# Refining a nanobody against the toxin RelE

The target is the addiction module toxin RelE from Betaproteobacteria: MPKRTAPSKAASTAAPPVAEARVFKTAWFARAARKRGITDPELCKAMKEVMEGKADPLGGGVWKKRLNDNMDRSIIAAKGEKNWIFMFLFMKKDRENIDKAEETHFKKLAGSYALLTPAAITALLKSSDFVEICHEEC

The starting binder is a nanobody, numbered sequentially along its chain: EVQLVESGGGLVQPGGSLRLSCTASGMTSGFIDMGWYRQAPGNQRELAATIDDDGDTNYADSVKGRFTISRDKNTVYLQMNSLKPEDTAVYYCHLRLDSPILGINNYWGQGTQVTVSS

Backbone model:
């Protein structure tokens, strides 16, 4: 009585649900976003798309995303286990991309962020080194 | 590594003027906010004037209208006019680097003495 299901090709590429993800800005990113008029709702939409894989992976948990509304803006984000952190923002008019040295530095930084404990995150929020955004609807 | 080179201090009579300058080098990418703080003997170091990366300025009330901070890229200037004996202090150049990689770091010059005395 062998039962045989057709082998599923690795077709299950859909991103898992993002129900427990937390999203942060670094203090630097928050300042840069304010100067450019980029709002938290806009960032939250962009991060949801990054979580769905609709962004360019740079490796080491680092992602690049162009903002969708035909803007000349790109963001660099880090993926930790349950945390996503906006790290960097640049304008196309100023540069086309980050350079290799910057990429290396952001990968090191993303590695550090992946190791953050809940207590460390609480301390970063208390000092305003991180700003949490994209809160669940309350 | 960040280095701050200060100049322009000295001895001046009341009502006189001095111009301080400070040139910064060795910064990584980031927002660069600069300013001048001062410390008289027996007192805490206090803000005199600041200028942020966007050129926005802030002054202590005690110097408003007499001091003018200005900036040319990584060089900050403090024009001090109508100097009073109460302005006698060591003046320190300050740089705050707000870096996307290194976070916020503060750097200080060695200080330059300003003495207002007859």

Nothing here is measured in a lab: the structures are predicted, and each effect is judged by how a model rates the interface.

## CDR2 and the target's Lys35

The first mutant, Asp54Gly, scores far below the starting nanobody, our initial reference. Asp54, in the binder's CDR2 loop, forms a salt bridge with Lys35 on a target helix. Glycine has no side chain to pair with that positive charge, and the model can no longer place the nanobody reliably. A looser backbone may add to the cost.

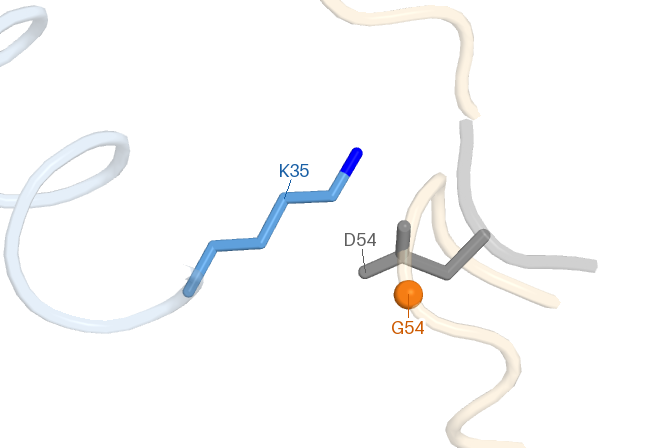
Asp54Gly beside target Lys35, with the old side chain in gray, the new residue in orange and the target in blue. The close-ups each come from a single predicted structure, whose polar contacts are dashed; a bond that most other predictions lack is treated as absent in the text.

Asp54Tyr is predicted to weaken binding. Tyrosine offers a ring and a hydroxyl but no negative charge for the target's Lys35, and the binding mode again becomes uncertain. Losses with both a tiny and a large neutral residue suggest that the charge matters, and Asp54 stays.

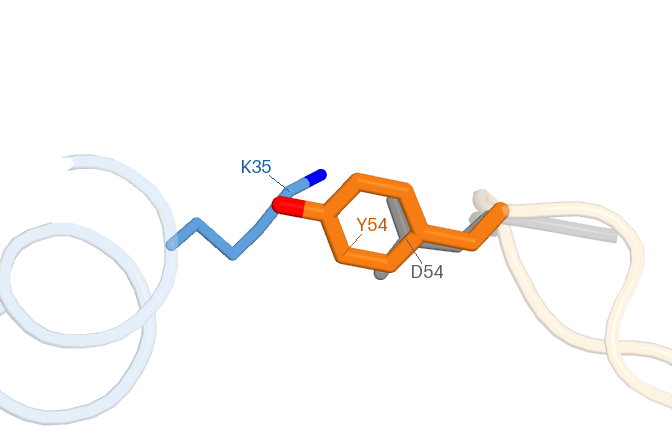
Asp54Tyr laid onto the reference pose, with target Lys35.

## Around the target's Trp28 and Phe88

In CDR3, Ser99Ala scores below the reference. Serine only grazes the target's Trp28, and alanine does the same, so the contacts do not explain the drop. The missing hydroxyl may help to shape the loop.

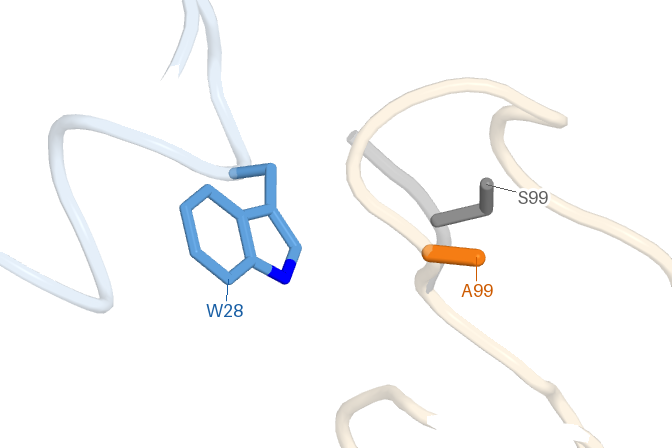
Ser99Ala next to target Trp28.

Ser29Ile, in CDR1, is expected to enhance affinity. Serine has no lasting contact with RelE, whereas isoleucine rests against the target's Phe88, Glu102 and Phe106. A branched hydrocarbon suits the two aromatic rings and can also lie along the carbon stem of the glutamate, so the gain probably comes from burying nonpolar surface. This mutant becomes the reference.

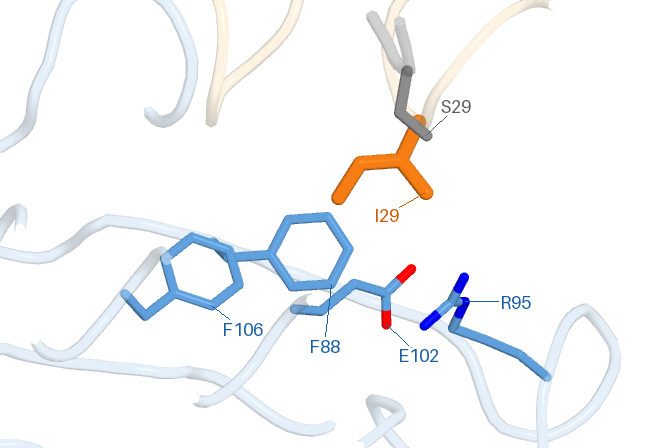
Ser29Ile among target Phe88, Arg95, Glu102 and Phe106.

Phe31Leu is predicted to weaken binding sharply. The binder's Phe31 lays its ring against Trp28, Arg31 and Ala32 on a target helix, and with leucine no dependable arrangement emerges. Leucine is hydrophobic too, so this surface seems to need the breadth or flatness of the ring as well.

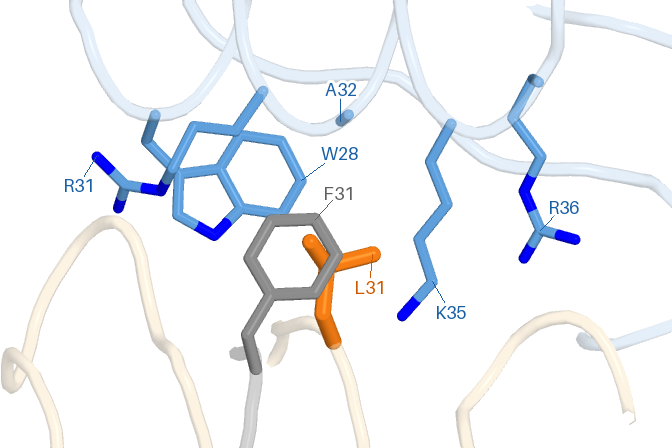
Phe31Leu with target Trp28, Arg31, Ala32, Lys35 and Arg36.

Ile29Arg scores far below the reference. Arginine gives up isoleucine's nonpolar packing for a salt bridge with target Glu102, and brings its positive charge close to target Arg95. Elsewhere, binder Phe31 gains contact with target Lys35, while binder Asp54 and Ile101 stop packing against target Lys35 and Glu102, respectively. The new ion pair apparently cannot repay the repulsion and lost packing, so Ile29 stays.

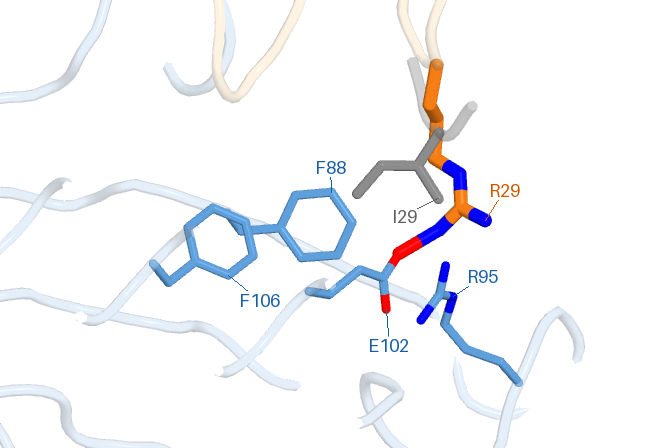
Ile29Arg among target Phe88, Arg95, Glu102 and Phe106.

Phe31Ala is expected to reduce affinity greatly. A lone methyl group cannot span the target's Trp28, Arg31 and Ala32 as the ring does, and the nanobody's placement becomes unclear. Together with the leucine result, this marks Phe31 as a likely anchor.

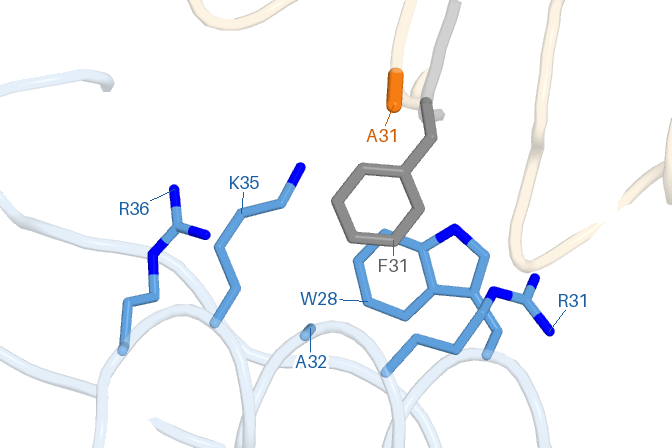
Phe31Ala facing target Trp28, Arg31, Ala32, Lys35 and Arg36.

Next door, Gly30Thr scores about level with the reference. Glycine brushes the target's Trp28, threonine finds no consistent partner, and binder Ile101 loses its contact with target Glu102. The position appears to tolerate a small side chain without profiting from it, and the replacement is not kept.

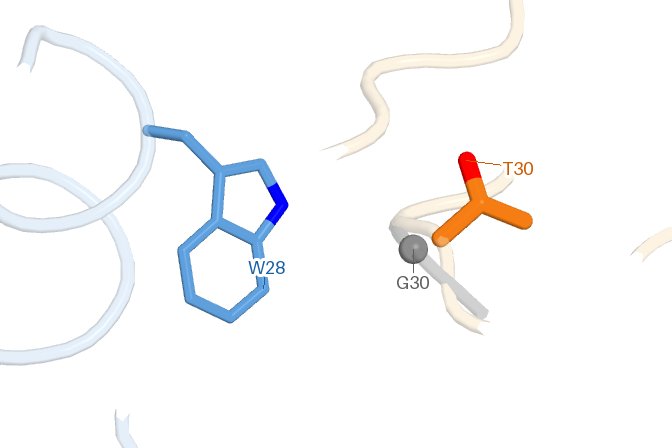
Gly30Thr near target Trp28.

## Along the CDR3 loop

With Asp98Pro, predicted binding weakens severely. The binder's Asp98 does two jobs, making a backbone hydrogen bond to target Trp28 and a salt bridge with target Arg31. Proline lacks both the charge and a backbone NH, and it restricts the loop's shape. Any of these could explain why the model no longer settles on a complex.

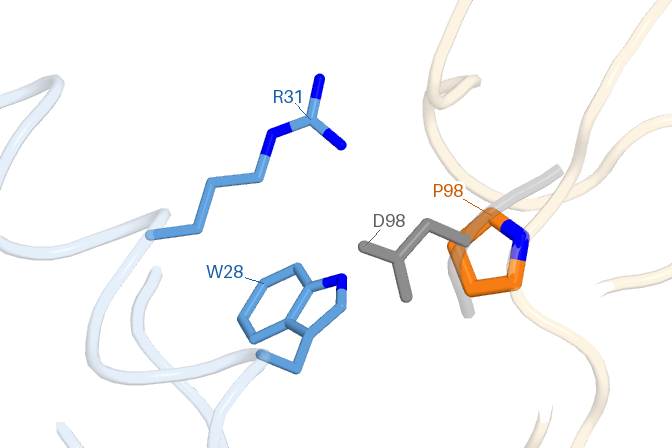
Asp98Pro laid onto the reference pose, with target Trp28 and Arg31.

Pro100Asn scores far below the reference. The binder's Pro100 nestles among the target's Trp28, Phe88 and Phe106, a good setting for its compact, nonpolar ring. Asparagine is polar and more flexible, probably a poor match for this aromatic cluster, and the predicted docking becomes unreliable.

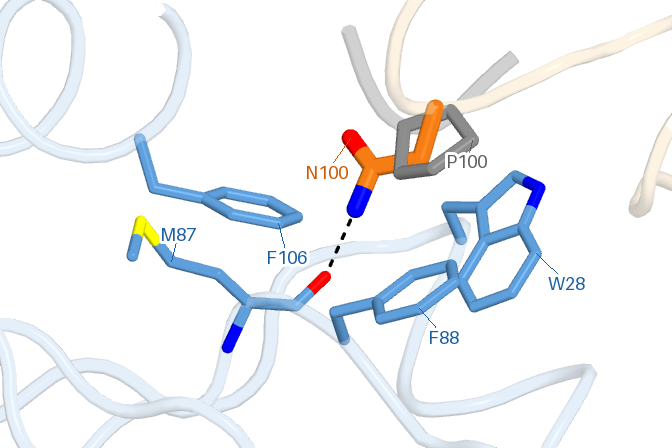
Pro100Asn with target Trp28, Met87, Phe88 and Phe106.

Pro100Tyr is expected to reduce affinity steeply. Aromatic rings often pack well together, yet tyrosine yields no trustworthy fit in place of proline's contacts with the same cluster. Taken together, the two replacements suggest that proline's small size and fixed backbone are what suit the site.

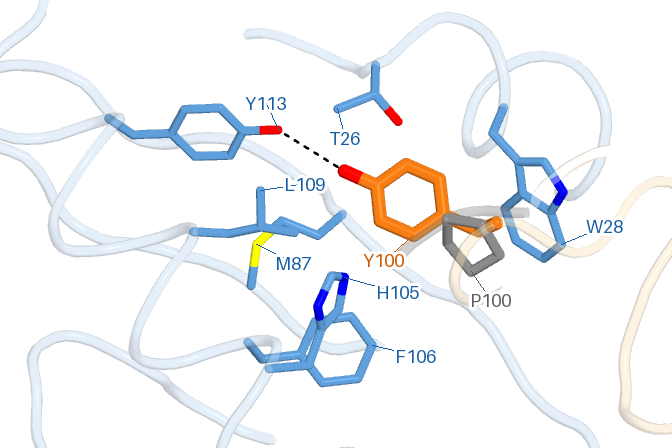
Pro100Tyr with target Thr26, Trp28, Met87, His105, Phe106, Leu109 and Tyr113.

Ser99Ile scores far below the reference. Although serine has only a glancing contact with target Trp28, isoleucine leaves the whole binding mode in doubt. Alanine and isoleucine both remove the hydroxyl, and isoleucine adds branched bulk, which may disturb the loop between the binder's Asp98 and Pro100.

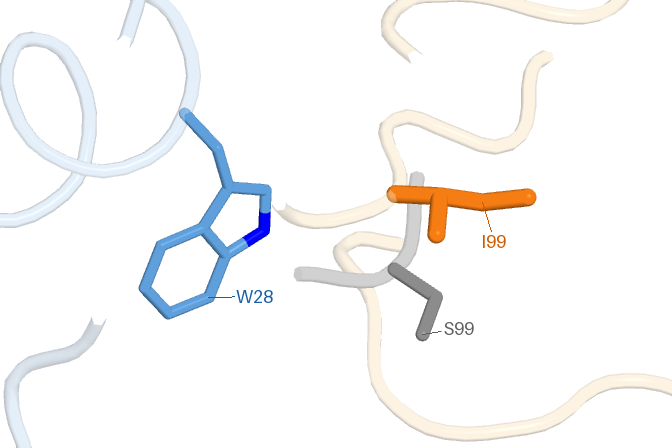
Ser99Ile next to target Trp28.

Leu102Gly is predicted to strengthen binding. Neither leucine nor glycine makes sustained contact with RelE here, but over in CDR1, Phe31 now also packs against target Lys35. The benefit looks indirect: glycine may let CDR3 relax, or the leucine side chain may have been in the way. The reference now carries Ser29Ile+Leu102Gly.

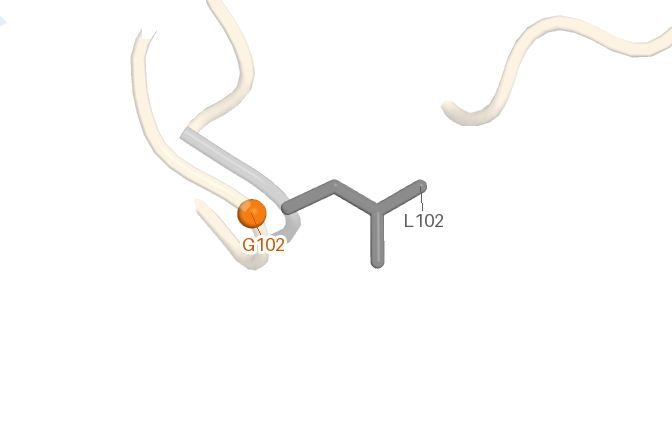
Leu102Gly, with no target residue close enough to be drawn.

## CDR1 and CDR2 beside the target's helices

Phe31His scores far below this reference. Histidine keeps the contacts with target Trp28 and Ala32 but loses those with Arg31 and Lys35. Its smaller, more polar ring probably covers the long carbon stems of those residues less well. As with leucine and alanine, the likely shortfall is a broad nonpolar face.

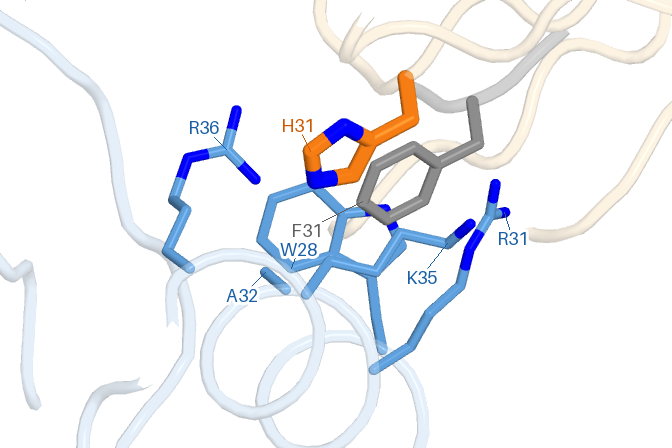
Phe31His against target Trp28, Arg31, Ala32, Lys35 and Arg36.

Asp54Trp is expected to reduce affinity. Aspartate both packs against target Lys35 and pairs with its charge, while tryptophan keeps only the packing. This agrees with the glycine and tyrosine mutants: the salt bridge appears to be what makes the position valuable.

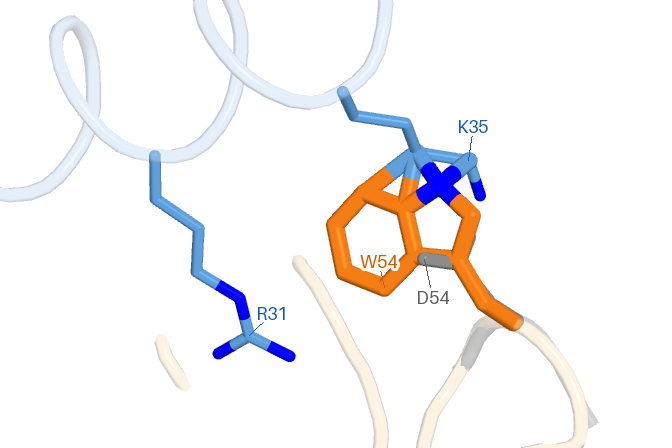
Asp54Trp beside target Arg31 and Lys35.

Asp53Arg is predicted to weaken binding by a wide margin. The binder's Asp53 forms a salt bridge with target Lys35 in the starting design, though in the current reference it only skims Arg31 and Lys35. With arginine, the model finds no convincing placement. Reversing the charge beside two positive residues probably causes repulsion, even where direct contact is light.

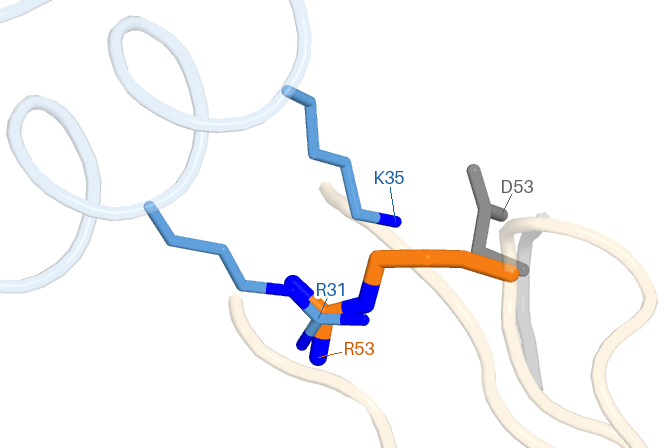
Asp53Arg laid onto the reference pose, with target Arg31 and Lys35.

In CDR1, Thr28Ile scores above the reference. Threonine has no stable partner, and isoleucine only just reaches target Arg95. The larger change is at the neighboring binder residue, Met27, which now lies against Ala101, Glu102 and His105 on a target helix. Meanwhile, binder Asp33 loses its salt bridge with target Arg31, and binder Asp54 and Asp98 lose packing against target Lys35 and Trp28, respectively, while keeping their polar bonds. Isoleucine may reposition CDR1 so that the methionine contacts outweigh those losses, and the replacement is kept.

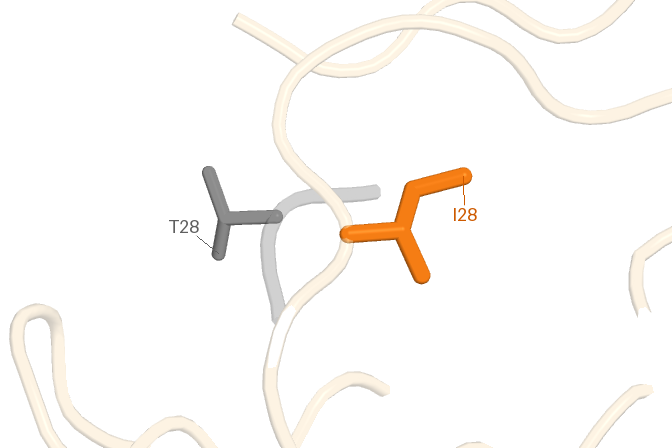
Thr28Ile, with no target residue near enough to be shown.

## The whole interface

The best design is Thr28Ile+Ser29Ile+Leu102Gly, which scores far above the starting nanobody and has a confidently predicted interface.

Its sequence is: EVQLVESGGGLVQPGGSLRLSCTASGMIIGFIDMGWYRQAPGNQRELAATIDDDGDTNYADSVKGRFTISRDKNTVYLQMNSLKPEDTAVYYCHLRLDSPIGGINNYWGQGTQVTVSS

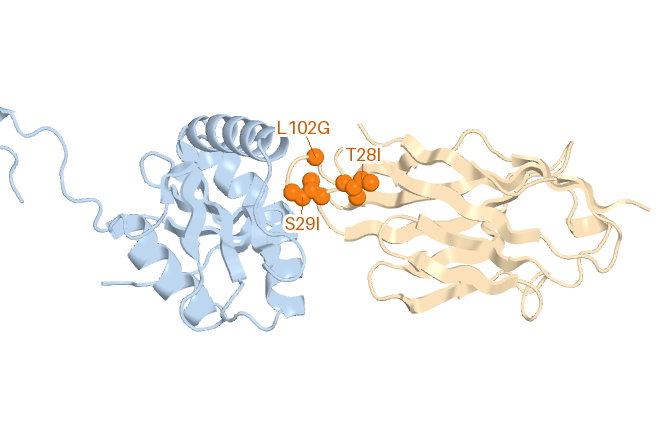
The final complex, with RelE in pale blue, the nanobody in pale orange and the side chains that differ from the start as orange spheres.

The predictions favor a binder that covers RelE's aromatic surface with nonpolar side chains of the right shape. Binder position 31 prefers phenylalanine across the target's Trp28, Arg31, Ala32 and Lys35, and position 100 prefers proline among target Trp28, Phe88 and Phe106. Isoleucine at binder position 29 extends that packing. The binder's Met27 and Ile101 add contacts around target His105, although neither is tested by replacement.

Beside this patch, the predictions favor negative charge: binder Asp53 and Asp54 pair with target Lys35, and binder Asp98 with target Arg31. Residues with little direct contact matter too, perhaps through loop shape, with isoleucine preferred at binder position 28, serine at 99 and glycine at 102.

The changes to avoid in the binder, according to the same predictions, are shrinking Phe31, disturbing the stretch from Asp98 to Pro100, and trading the charge of Asp54 for a neutral residue. Arginine is also disfavored at positions 29 and 53, where RelE has positive charges of its own nearby.